# Designing a minibinder for a bacterial sensory transduction regulator

The target was a bacterial sensory transduction regulator from Hathewaya, possibly just one domain of it.

Target sequence: MKKVDIFESFIVEKEIEDAFEKAVQDDVHYYKSVFQNQFGNFEYCVIIYPTPVVEVITKVIDLTGHKAISKALETINEFNMRSKGIKYYIDKRNNVSVTYEFVGSDEEFDPDKVLGTALAYFKAMEKDMAELMIILEKEKSKVTN

Starting minibinder: MTKEERDELYKNQLRVAKEYIKLAAEGKRPPSPDAGSESVQEVIARHREDMAEYYDPRGRPRR

Structure prediction before any mutation:
Amino acid sequence: MKKVDIFESFIVEKEIEDAFEKAVQDDVHYYKSVFQNQFGNFEYCVIIYPTPVVEVITKVIDLTGHKAISKALETINEFNMRSKGIKYYIDKRNNVSVTYEFVGSDEEFDPDKVLGTALAYFKAMEKDMAELMIILEKEKSKVTN
Amino acid sequence: MTKEERDELYKNQLRVAKEYIKLAAEGKRPPSPDAGSESVQEVIARHREDMAEYYDPRGRPRR
């Protein structure tokens, strides 16, 4: 049974299928939904590739209009040094994004663990987000003379 | 994480997602002022743009 079929059966079984916006492009399957933390609601996407990879990605801060890209890079480097299972990056559209990934066979794929672990990490990253938001606010308040 | 802890996260996920869908149907969206909102097609386009130098559209490394 393919990962996609396993994931589809899982979201039906857990009665969460209606929480996802679905798409397929080039045999890559996308499942977009939402998670919540203390800062609000954030969108995430489960990406099931025809390779062994499953990604769960989220965009957490749009830096467009901020004058703090260099400082954000420094800050997320520290997050990556201390994190155990997620990766922060600044994408080509100047968003701070976070990814969690599973790499393995169809037989190894446990969607309950993969999605549940990703969501637990997205909740736990509240501390990192709070630190980053403080730093961005400090950069915003600096006076240019 | 235990099975019970994961089940609680899914209950919360479902509750949040149902509220999000309800607000979208009313022409409202939950505020996420720093991140915004995207369609799934917009997510695909953004992610492919990010990865295109390194991976083909199916996620295989480029040579």
């Amino acid at each position: 049974m393919k990962k996609v079929d396993i994931f589809e059966s899982f979201i039906v079984e857990k009665e969460i299928e209606d929480a996802f916006e679905k798409a397929v492009q080039d045999d890559v399957h996308y499942y977009k939904s939402v998670f919540q933390n203390q800062f609000g609601n954030f969108e995430y996407c489960v990406i099931i590739y025809p390779t062994p990879v499953v990604e769960v990605i989220t965009k957490v801060i749009d830096l467009t209009g901020h004058k703090a890209i260099s400082k954000a890079l420094e800050t997320i480097n520290e997050f990556n040094m201390r994190s155990k299972g997620i990766k922060y990056y600044i994408d080509k559209r100047n968003n701070v994004s976070v990814t969690y990934e599973f790499v393995g066979s169809d037989e190894e794929f446990d969607p309950d663990k993969v999605l549940g672990t990703a969501l637990a990490y997205f909740k736990a990253m509240e501390k990192d987000m709070a630190e980053l938001m403080i730093i961005l606010e400090k950069e915003k308040s600096k006076v240019t003379n | 994480m235990t099975k019970e802890e994961r089940d609680e996260l899914y209950k919360n996920q479902l509750r949040v997602a149902k509220e999000y869908i309800k607000l979208a149907a009313e022409g409202k969206r939950p505020p996420s002022p720093d991140a915004g909102s995207e369609s799934v097609q917009e997510v695909i386009a953004r992610h492919r743009e990010d990865m295109a130098e390194y991976y083909d559209p199916r996620g295989r490394p480029r040579r």

Nothing was tested at the bench: all structures and effects on binding are a model's predictions.

## Polar contacts on the binder's helices and central loop

Round 1 put arginine in place of both Gln13 and Glu49. Gln13, in the binder's first helix, had hydrogen-bonded to the target's Val34 backbone and Tyr44; Glu49, in the second, had formed a salt bridge with target Arg93. The predicted effect was strongly negative, leaving no reliable pose. Arg49 may have repelled Arg93, though either substitution could have been responsible.

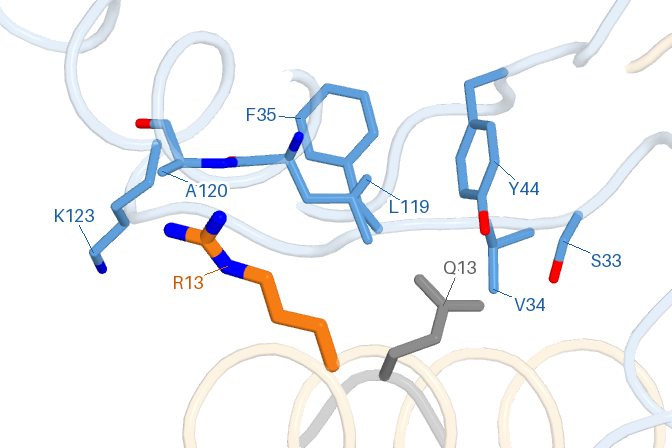
Arginine in place of Gln13 near target Val34, Tyr44 and Leu119, with the old side chain gray, the new one orange and target residues blue. These views use one predicted model apiece and draw its polar contacts as dashes; the description keeps to bonds found in a majority of the models.

Round 2 tried alanine in place of Val16, which touched target Gln36, and glutamate in place of Arg46, which paired with target Asp91 but sat near the positive Lys59. The pair was predicted to be harmless, though no improvement, and was not kept. Ala16 still reached Gln36, while Glu46 bridged to Lys59 and Arg93. This mixed patch seemed to accept either charge.

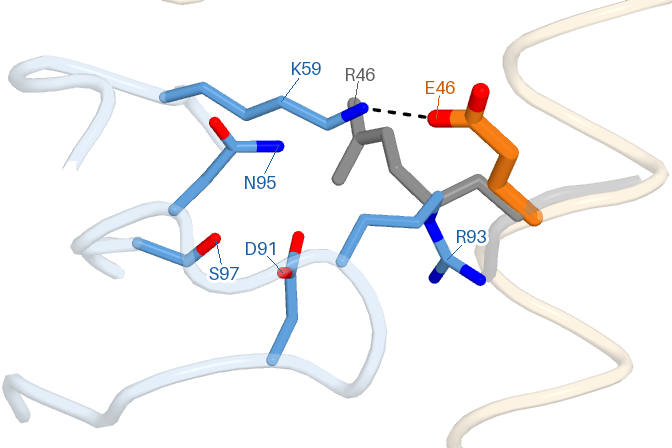
Glutamate in place of Arg46, with target Lys59, Asp91 and Arg93.

Round 3 brought aspartate in place of Glu38 and leucine in place of Arg48. These had formed salt bridges with the target's Lys59 and Asp26, respectively. The combination was predicted to be very harmful, and the binder could not be placed with confidence. A shorter acid and an uncharged leucine may have weakened both bridges.

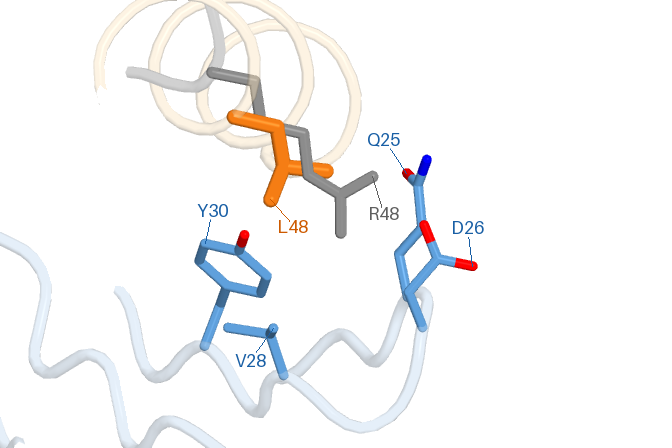
Leucine in place of Arg48, with target Gln25 and Asp26.

## The first helix and the tail

In round 4, serine in place of Asp7 came with asparagine in place of Arg60. Asp7 had paired with target Lys14, and Arg60, in the tail, only grazed target Thr51. The predicted effect was neutral, so neither stayed. Ser7 made no lasting contact and Asn60 still grazed Thr51, suggesting that the Lys14 bridge was dispensable.

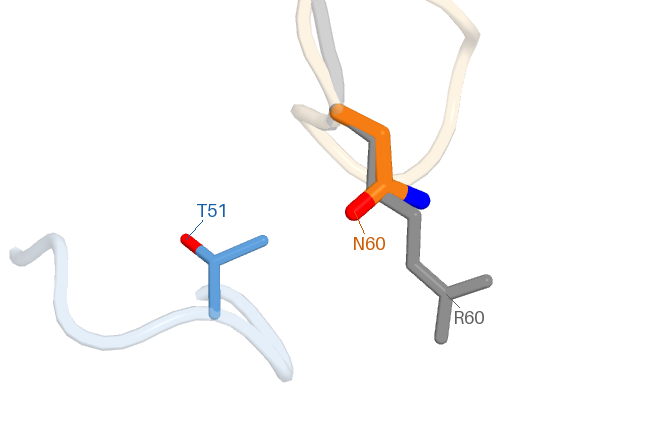
Asparagine in place of Arg60, beside target Thr51.

Round 5 tested lysine in place of Tyr10, whose ring lay among the target's Phe10, Leu115, Gly116 and Leu119 and hydrogen-bonded to Asp112. This was predicted to be harmless, with no gain, and tyrosine stayed. Lys10 formed a salt bridge with Asp112, which perhaps offset the lost ring contacts.

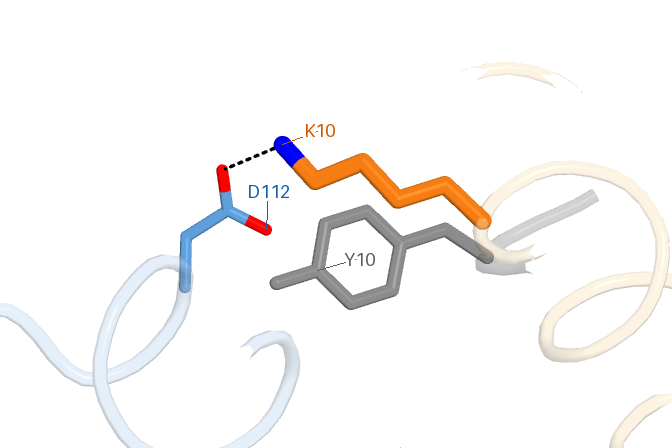
Lysine in place of Tyr10 near target Asp112, with the old binder laid onto the new pose.

Round 6 combined phenylalanine in place of Ile21, which touched target Ala19, with glutamine in place of Arg58, which contacted target Asp26 and Pro50 and paired with Asp27. The predicted effect was positive, and this became the best design so far. Phe21 reached the target's strand residues Glu21 and Ser33, while Gln58 gave up the salt bridge but kept the other contacts. The ring's broader surface may have helped, but neither substitution was tested alone.

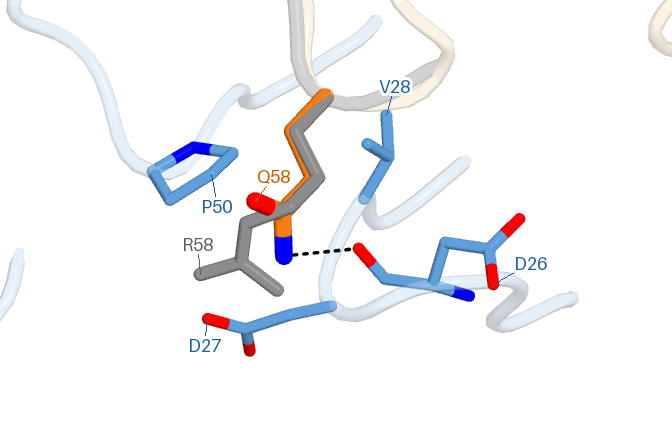
Glutamine in place of Arg58, with target Asp26, Asp27 and Pro50.

Round 7 placed phenylalanine at Leu9, then resting against target Leu119. The prediction was essentially unchanged, and leucine was retained. Phe9 also reached target Ala120 and Lys123, but the binder's Met1 lost Ala120 and its Tyr10 lost a hydrogen bond, so the changes may have cancelled out.

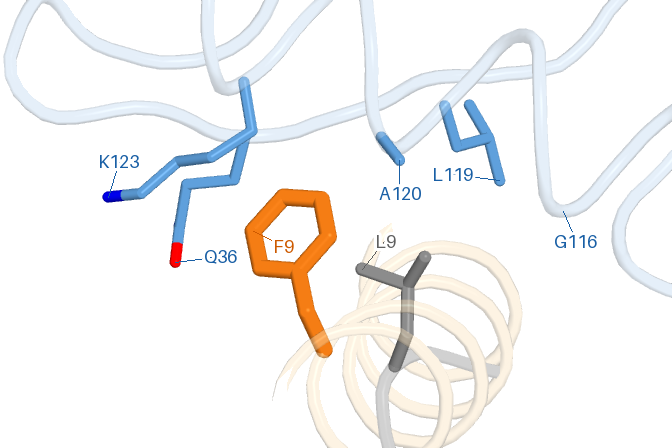
Phenylalanine in place of Leu9, with target Leu119, Ala120 and Lys123.

## The central loop and the first helix

Round 8 introduced glutamate in place of Arg15, which brushed target Gln36, and serine in place of Glu38, the loop's partner for target Lys59. Together they were predicted to be harmful and were dropped. Glu15 found no stable partner, and Ser38 kept only a backbone hydrogen bond to target Lys32. Losing the salt bridge may have loosened the loop, since the binder's Asp34 and Ala35 lost backbone hydrogen bonds too.

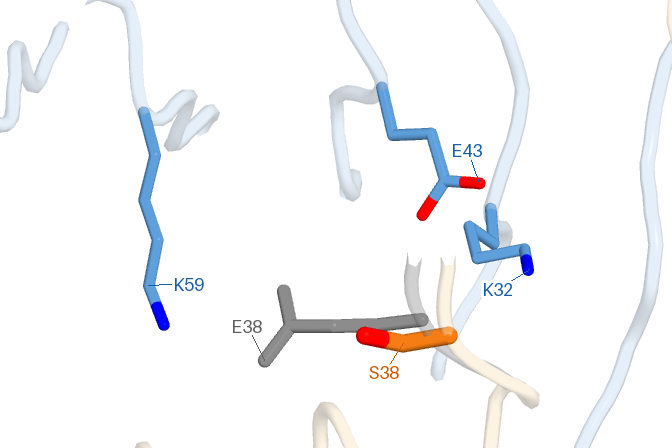
Serine in place of Glu38, with target Lys32, Glu43 and Lys59.

Round 9 returned to lysine in place of Tyr10, by the target helix carrying Asp112, and added isoleucine in place of Val16, by target Gln36. The pair was predicted to be helpful and joined the best design so far. Lys10 bridged to Asp112, Ile16 kept Gln36, and the binder's Lys18 gained contacts with target Glu15 and Asp18. Lysine alone had made no difference earlier, so the gain may have depended on Ile16 or the round 6 substitutions.

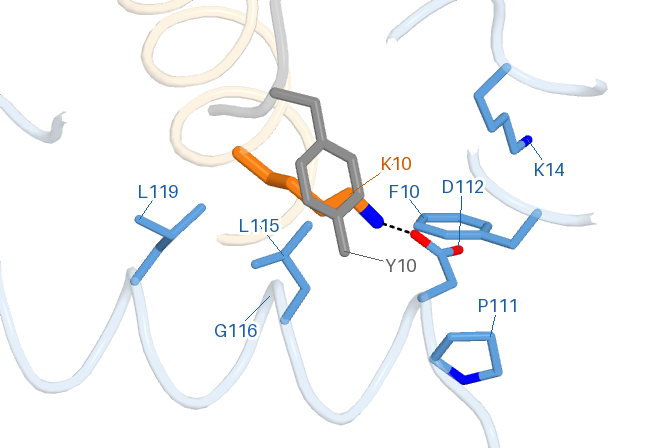
Lysine in place of Tyr10, with target Asp112, Gly116 and Leu119.

Round 10 tried leucine in place of Asp34, a loop residue that by then had no consistent target contact. Its predicted effect was positive, and it was carried forward. Leu34 nestled against the target's Phe39, Phe42 and Met133, and regained a backbone hydrogen bond with Asp62. That oily patch probably favored leucine over a carboxylate, which is costly to pull out of water.

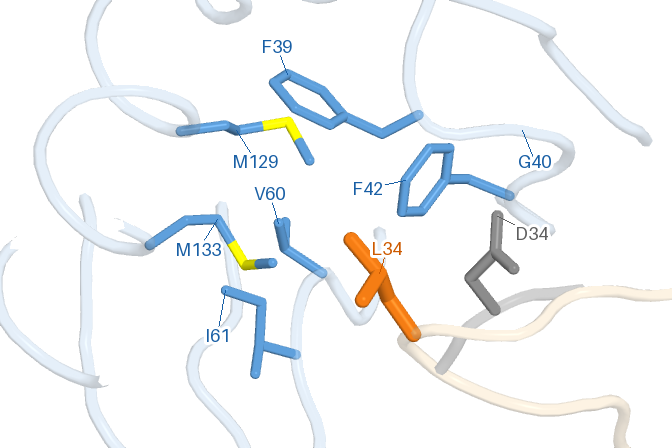
Leucine in place of Asp34, with target Phe39, Phe42 and Met133.

## Where the helices meet the target's surface

Round 11 paired isoleucine in place of Leu14 with lysine in place of Ala17. The old residues had touched the target's Ile16 and Ala19, respectively. A large negative effect was predicted, and both were discarded. Ile14 lost its contact, Lys17 still met Ala19, and the binder's Gln13 and Lys18 lost hydrogen bonds. A long side chain in alanine's space may have displaced the helix, although isoleucine could have contributed.

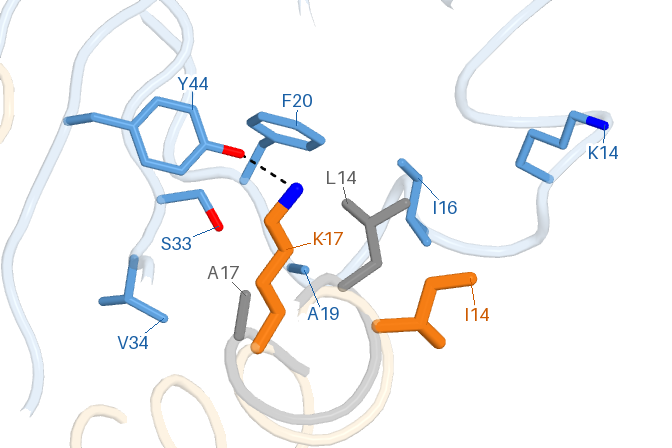
Lysine in place of Ala17 and isoleucine in place of Leu14, with target Ile16 and Ala19.

Round 12 used valine in place of Ile44, which leaned on target Tyr30 from the second helix. It was predicted to be harmless but brought no advantage, so isoleucine remained. Val44 kept Tyr30 and also touched Gln25; a smaller branched side chain apparently sufficed.

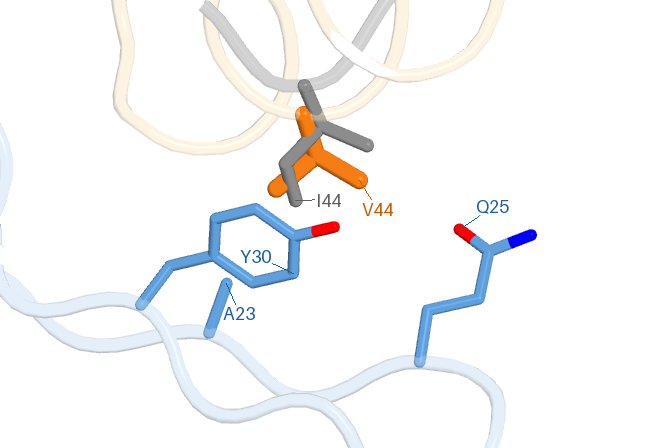
Valine in place of Ile44, with target Gln25 and Tyr30.

Round 13 tried leucine in place of that same Ile44, along with phenylalanine in place of Lys18, which hydrogen-bonded to the target's Glu15 backbone and touched Ile16, Asp18 and Ala19. The result was predicted to be severely harmful and was set aside. Leu44 touched more of the target, but Phe18 retained only Asp18. A ring may have suited this acidic neighborhood poorly, though leucine could not be cleared of blame.

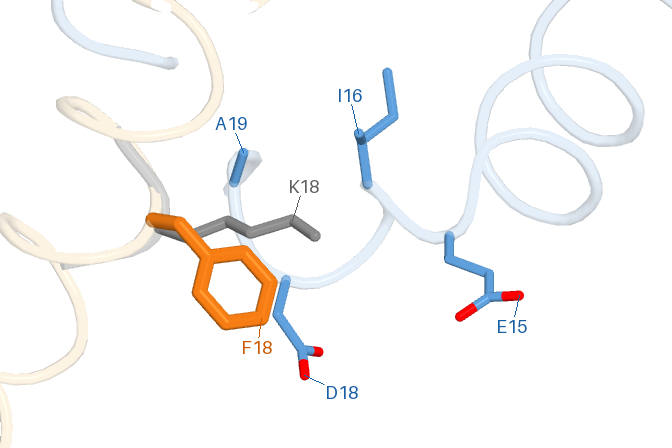
Phenylalanine in place of Lys18, with target Glu15, Ile16, Asp18 and Ala19.

## Around the target's Lys32

In round 14, valine in place of Leu9 accompanied tyrosine in place of Glu38. Leu9 had touched target Ala120 and Lys123, while Glu38 held Lys59 by charge and Lys32 and Glu43 through its backbone. The predicted effect was negative, and neither was adopted. Val9 lost Ala120; Tyr38 kept the backbone bonds but not the salt bridge. Every replacement of Glu38 had fared poorly, hinting that the bridge mattered, though each came with another substitution.

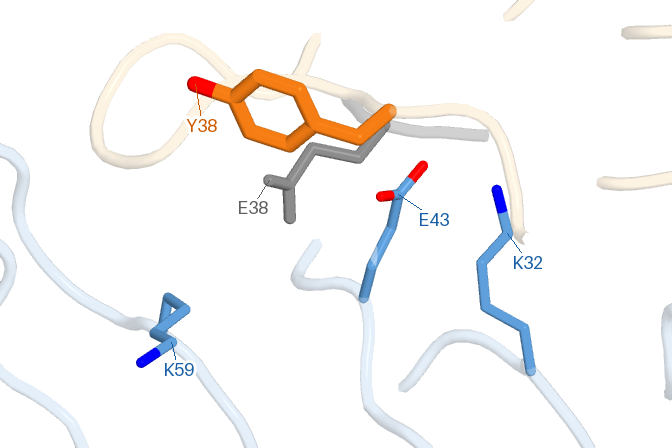
Tyrosine in place of Glu38, with target Lys32, Glu43 and Lys59.

Round 15 put phenylalanine in place of the binder's Ile16, next to target Gln36, and isoleucine in place of Val40, next to target Glu21, Ala23 and Lys32. The predicted effect was negligible, and the best design so far stood. Phe16 added target Val34 and Asn41, and Ile40 added Lys22 and Tyr30. The contacts did not explain the lack of gain.

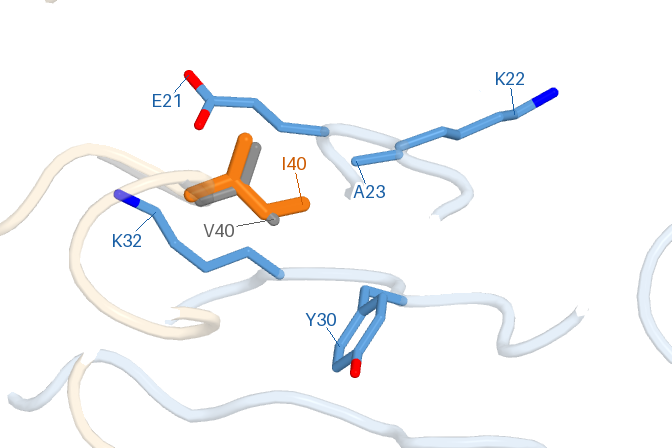
Isoleucine in place of Val40, with target Glu21, Ala23, Tyr30 and Lys32.

Round 16 tried tyrosine in place of Lys10, the partner of target Asp112, and alanine in place of Phe21, which by then spanned target Ala19, Phe20, Glu21, Lys32 and Ser33. This was predicted to be very harmful and was rejected. Tyr10 hydrogen-bonded to Asp112, while Ala21 reached only Ala19. Tyrosine had been tolerated earlier, so losing the Phe21 ring seemed the likelier cause.

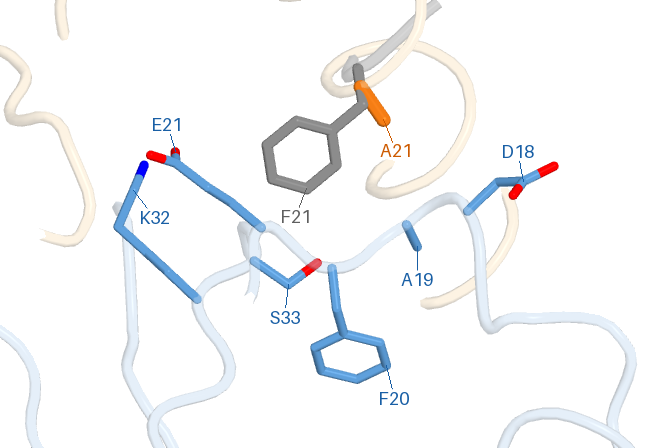
Alanine in place of Phe21, with target Ala19, Phe20, Glu21, Lys32 and Ser33.

## The interface as a whole

The overall best design came from round 10 and carried Lys10, Ile16, Phe21, Leu34 and Gln58. It was predicted to be far better than the starting binder, with a confidently modelled interface.

Final sequence: MTKEERDELKKNQLRIAKEYFKLAAEGKRPPSPLAGSESVQEVIARHREDMAEYYDPQGRPRR

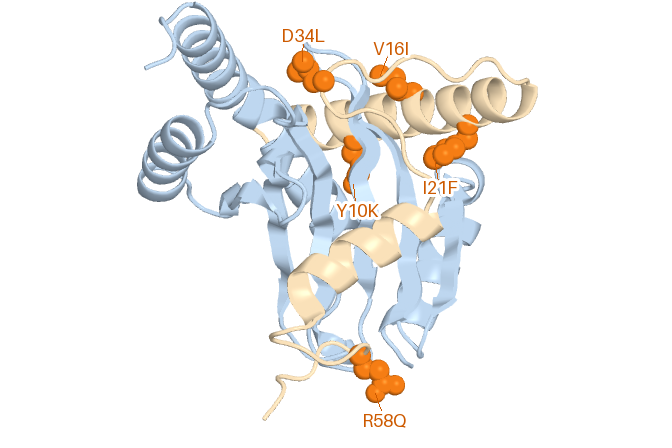
The final complex, with the target pale blue, the binder pale orange and side chains that differ from the start as orange spheres.

The predictions favored a hydrophobic side chain at binder position 34, against the target's Phe39, Phe42 and Met133; this was the only gain traced to a single substitution. Paired substitutions suggested an aromatic ring at position 21, over target Ala19 to Glu21, and a small residue at 17. They also favored keeping the binder's Gln13 and Lys18 for hydrogen bonds, and Glu38, Arg48 and Glu49 opposite the target's Lys59, Asp26 and Arg93.

Binder position 10 accepted lysine or tyrosine beside target Asp112, and positions 16 and 46 were flexible. Extra bulk at 9, 16 or 40 could add contacts without a predicted gain. The designs to avoid were those that crowded position 17, cut position 21 down to alanine or disturbed those polar anchors.